Researcher: The target is a nuclear transport factor 2 family protein from Flavobacteriaceae.

Target sequence: MGLKKPLPTKKIPSKIKMKENHRIKQAIIDFVKGGDTSDVELLDKVLHKDFRVTNNGFMGTSGITIVTKNEYLNKIKSGVFGGLPRQLEILEIDQSGKIASVKLRIESAENDFISYNSFVLDADKEWKLINNLAVVKSKKNELK

Starting minibinder: GVILTPFQEKALQVLRKEKRENGGTISLEKVQEILKAMFFDQQEPAELYDETVELLYDIVTGE

Modeller: The structures and the direction of every change in binding are computed predictions, unconfirmed by measurement.

Researcher: What does Y49F do to the binder?

Modeller: Y49, in helix 3, rests against target M59. The edit is expected to leave affinity about the same, so the starting sequence remains the working design. Phenylalanine keeps that contact, which suggests the hydroxyl adds little.

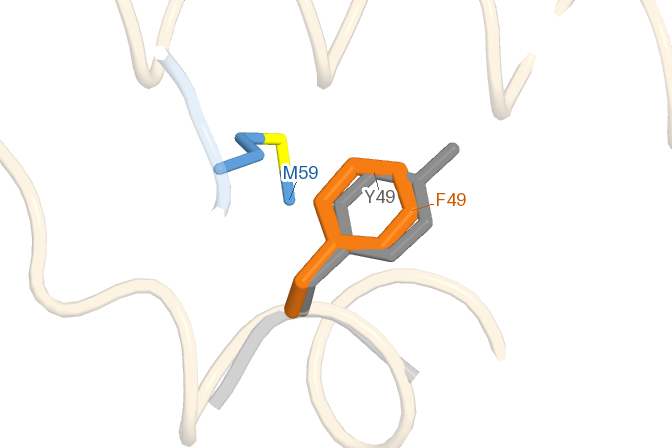
Y49F beside target M59, with the old side chain gray, the new one orange and the target blue. Only one of the repeated predictions is pictured each time, with dashes for its possible hydrogen bonds; the description keeps to bonds found in a majority of the models.

Researcher: And K17R+I34G?

Modeller: K17 in helix 1 grazes target S78, and I34 in helix 2 grazes target V80. This mutant is expected to reduce affinity and is set aside. R17 lies against S78 and hydrogen-bonds to its backbone, while G34 stays marginal. Glycine may destabilize helix 2, but the pair doesn't separate the two effects.

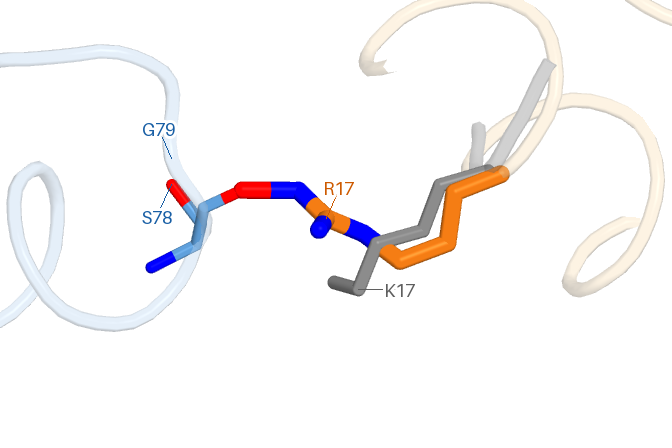
K17R with target S78 and G79.

Researcher: What about P6A?

Modeller: P6, in helix 1, only brushes target L84. Predicted affinity is essentially unchanged, and proline stays. Alanine makes equally faint contact, so this position probably contributes little to the interface.

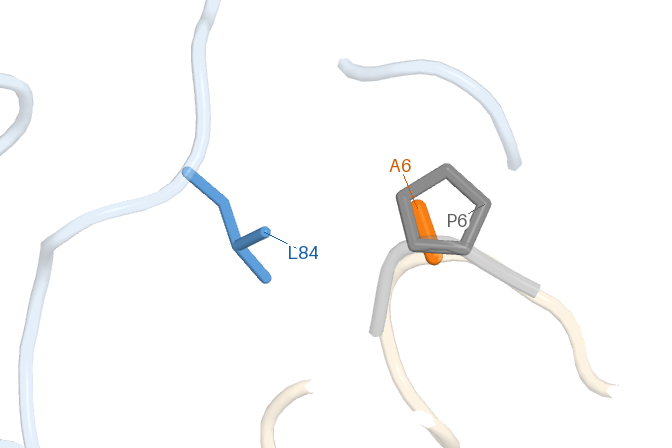
P6A near target L84.

Researcher: How does D41Q+Q42E fare?

Modeller: Both sit in helix 2. D41 contacts target F81 and hydrogen-bonds to the backbone of target G82, while Q42 leans on target L84. The pair is expected to reduce affinity sharply and is dropped. The mutant has no reliable modelled placement, so contacts cannot explain the loss.

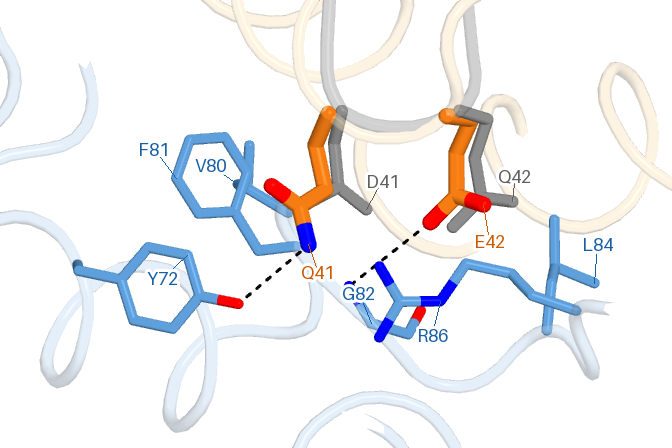
D41Q+Q42E among target F81, G82, L84 and R86.

Researcher: And D41K+Q43I?

Modeller: D41 meets target F81 and G82, as before. Loop residue Q43 lies against target F113, and its backbone hydrogen-bonds to target N111. These edits are also expected to reduce affinity greatly, and neither is kept. The binding geometry is uncertain, and either edit could be responsible.

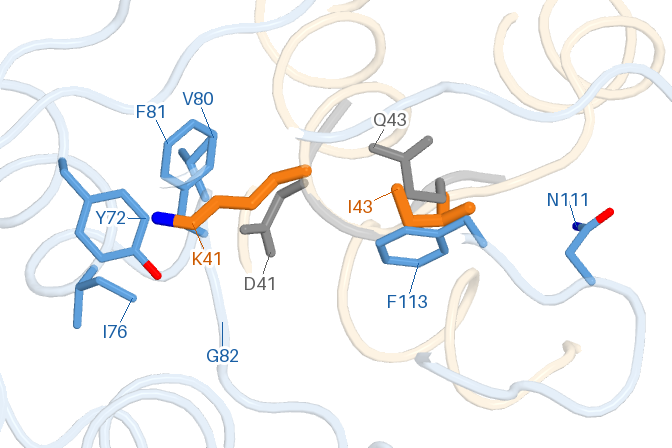
D41K+Q43I laid onto the working design's pose, with target F81, G82, N111 and F113.

Researcher: What happens with F40L+P45V?

Modeller: F40, in helix 2, nestles among target V53, N55, F58, V67 and F81, and loop residue P45 touches target N111. The mutant is expected to reduce affinity, so the working design stands. L40 retains only the N55 contact, and V45 scarcely reaches N111. Leucine probably underfills a largely hydrophobic pocket, though losing proline's rigidity could also matter.

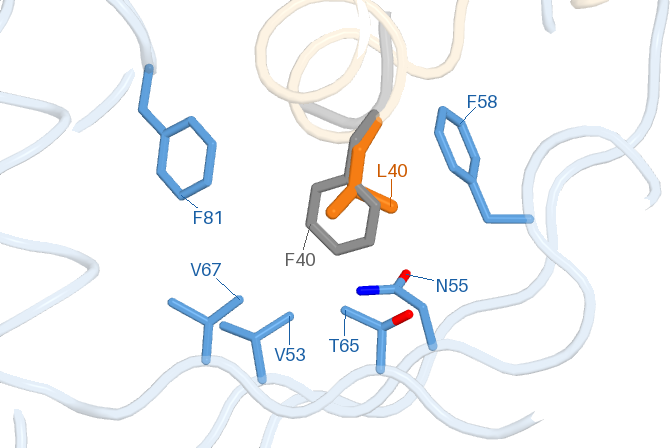
F40L amid target V53, N55, F58, T65, V67 and F81.

Researcher: What about its neighbour, with F39V?

Modeller: F39, in helix 2, makes only glancing contact with target F58. The edit is expected to reduce affinity and is not adopted. Valine sits more firmly against F58, but binder F7 loses target L84. The larger ring may help position the binder's helices.

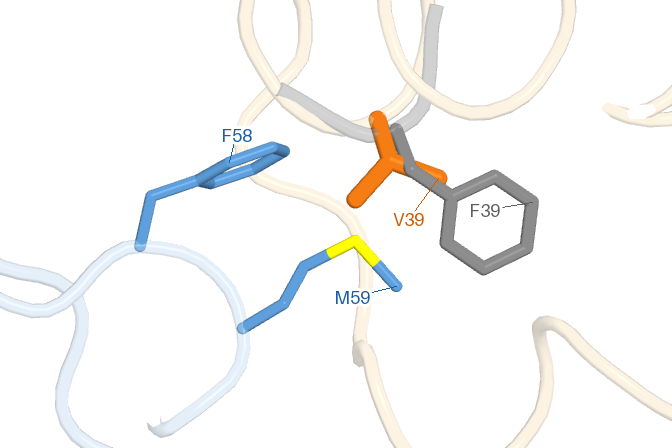
F39V beside target F58 and M59.

Researcher: What does D41Y+Q43R do?

Modeller: D41 again starts against target F81 and G82, and Q43 against target N111 and F113. This pair is expected to enhance affinity and becomes the working design. Y41 contacts target Y72, I76, F81, G82 and R86, hydrogen-bonding to R86. R43 preserves the N111 backbone bond and the F113 contact. Tyrosine plausibly suits a site with aromatic walls and a polar partner, though this mutant alone cannot apportion the credit.

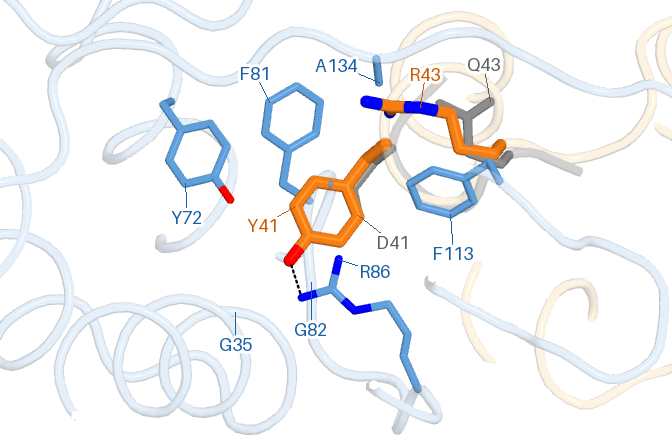
D41Y+Q43R with target Y72, F81, G82, R86, F113 and A134.

Researcher: And K36E+L48S on that background?

Modeller: K36, in helix 2, lies across target F58 and M59, while L48 in helix 3 has no consistent target contact. The mutant is expected to reduce affinity substantially and is discarded. E36 holds only F58, and S48 gains no steady partner. Binder Q42 also loses target L84, and binder A46 loses M59. Lysine's longer hydrocarbon stem may cover this nonpolar patch better, or serine may weaken helix 3.

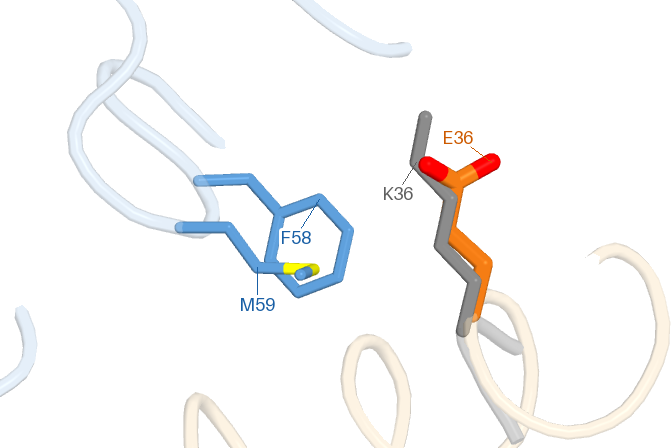
K36E next to target F58 and M59.

Researcher: How about Q42R?

Modeller: Q42 rests on target L84. The edit is expected to enhance affinity and joins the working design. R42 forms a salt bridge with target E110, a hydrogen bond to target S108 and a backbone bond to target N111. Elsewhere, binder F7 gains a backbone bond to E110 and binder R43 a hydrogen bond to target N55, although binder V14 and K36 lose target G79 and M59, respectively. A long, positive side chain probably complements the acidic E110.

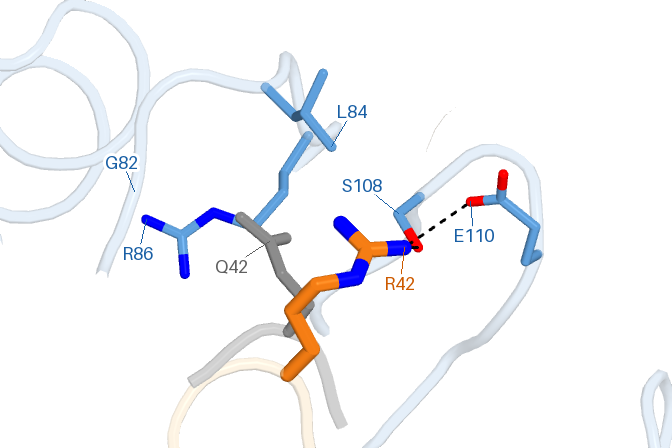
Q42R with target L84, R86, S108 and E110.

Researcher: What comes of K10M?

Modeller: K10, in helix 1, contacts target L84. Methionine is expected to reduce affinity markedly, so lysine stays. M10 touches target G83 and L84, and binder K36 regains target M59, but binder R43 loses its hydrogen bond to target N55. That loss or the missing charge may matter, though the contacts don't readily explain so large a drop.

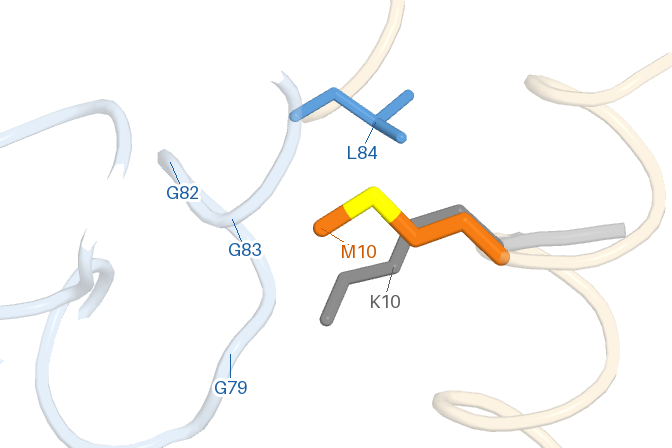
K10M near target G79, G82, G83 and L84.

Researcher: What about K17R by itself?

Modeller: K17 still just skims target S78. The edit is expected to reduce affinity and is left out. Arginine again hydrogen-bonds to the S78 backbone, which leaves the decline unexplained. An extra modelled hydrogen bond does not guarantee a gain.

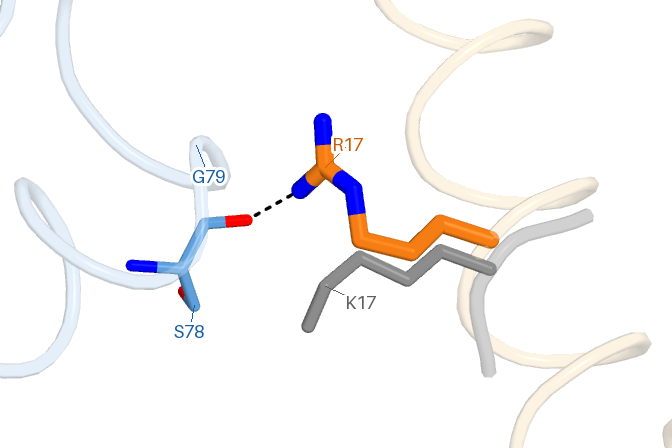
K17R beside target S78 and G79.

Researcher: And E44L?

Modeller: Loop residue E44 hardly reaches target N111. Leucine is expected to enhance affinity and is carried forward. It settles against target E110 and N111, and binder F7 now packs against E110 as binder T5 loses that contact. Since E44 lies near E110 in the starting model, the benefit may combine closer packing with less repulsion between negative charges.

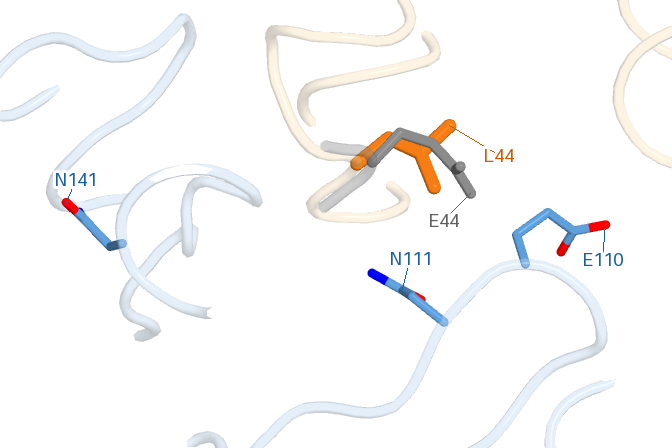
E44L with target E110, N111 and N141.

Researcher: What does R43Q do?

Modeller: R43 hydrogen-bonds to target N55 and N132, lies along target N55, F113, A134 and V136, and bonds through its backbone to target N111. Restoring glutamine is expected to reduce affinity, so arginine remains. Q43 keeps the N55 and N111 bonds and touches F113 and A134, but no longer reaches N132 or V136. This isolates a contribution from arginine, probably through its length and additional hydrogen-bond donors.

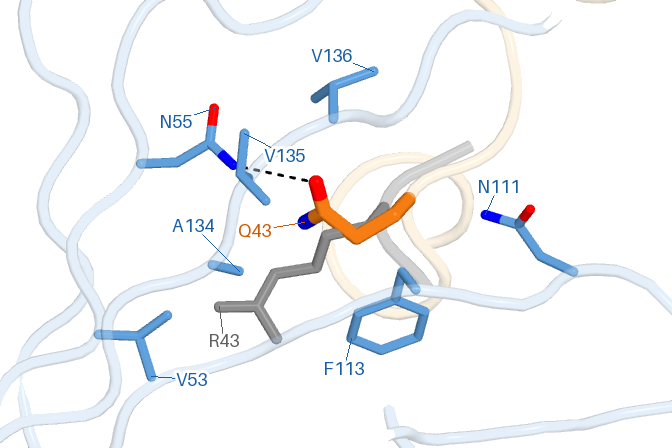
R43Q among target N55, N111, F113, A134 and V136.

Researcher: How does F39V fare in the current working design?

Modeller: F39 still only brushes target F58. Here valine is expected to reduce affinity severely and is rejected. No dependable bound arrangement emerges, so new contacts are unknown. Both results at this position would fit a structural role for the ring.

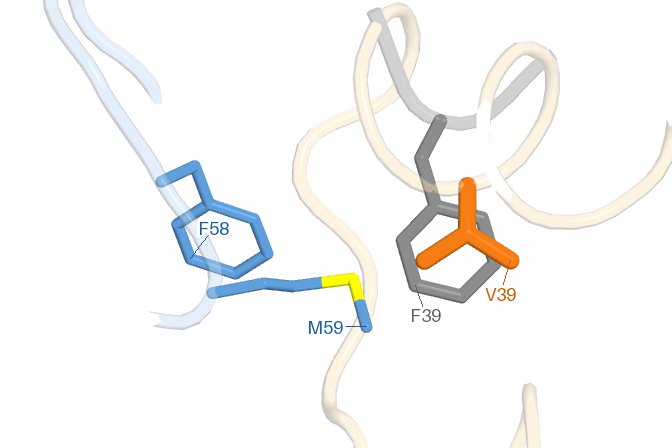
F39V with target F58 and M59.

Researcher: And F7Y+Y49G?

Modeller: F7, in helix 1, presses against target E110 and bonds to it through its backbone, while Y49 covers target M59. The mutant is expected to reduce affinity greatly and is not kept. Its placement is too uncertain to assign contacts. Glycine removes the ring that tyrosine and phenylalanine both offer M59 and may loosen helix 3, but F7Y could contribute too.

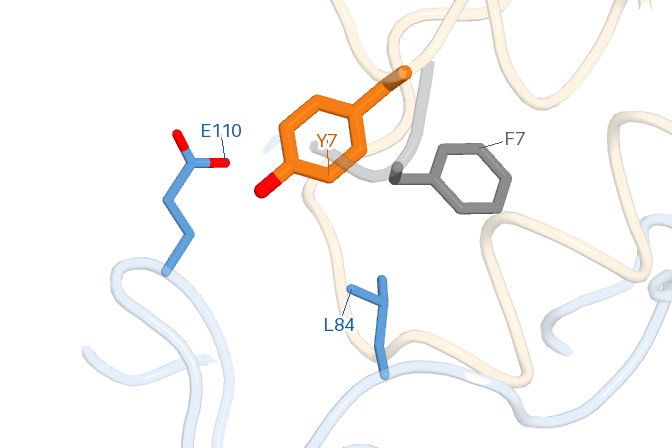
F7Y near target L84 and E110.

Researcher: Which design comes out best overall?

Modeller: The one carrying D41Y+Q42R+Q43R+E44L, which together are expected to enhance affinity greatly over the start. Its interface is predicted with confidence.

Final sequence: GVILTPFQEKALQVLRKEKRENGGTISLEKVQEILKAMFFYRRLPAELYDETVELLYDIVTGE

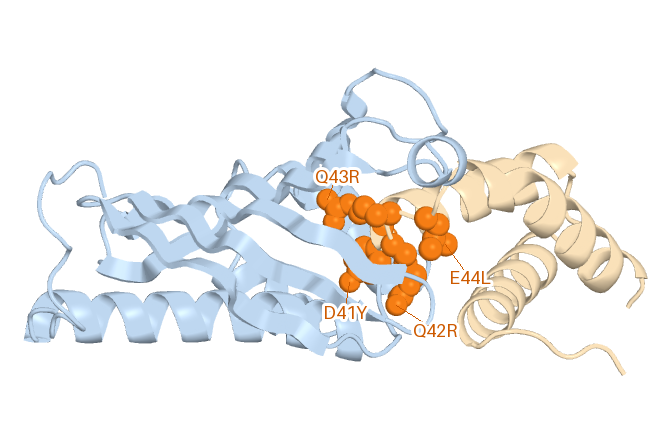
The whole final complex, with the target pale blue, the binder pale orange and the side chains changed by D41Y+Q42R+Q43R+E44L as orange spheres.

Researcher: What does this target want from a binder?

Modeller: The predictions favor an interface centred on binder positions 40 to 44. Position 40 suits a large aromatic ring in the pocket around target V53, F58 and F81. Tyrosine at 41 offers a ring to target Y72 and F81 and a hydrogen bond to target R86, though its benefit is never isolated. Arginine is favored at 42, pairing with target E110, and at 43, reaching target N55 and N132. At 44, nonpolar leucine is preferred over an acid beside E110.

Around that core, the predictions favor keeping binder K10, K17 and F39, even where direct contact is slight. Tyrosine and phenylalanine serve about equally at 49 against target M59. More tentatively, because the evidence comes from paired edits, they favor avoiding acids at binder positions 36 and 42, a smaller side chain at 40, and glycine or serine in place of the bulky helix residues at 34, 48 and 49.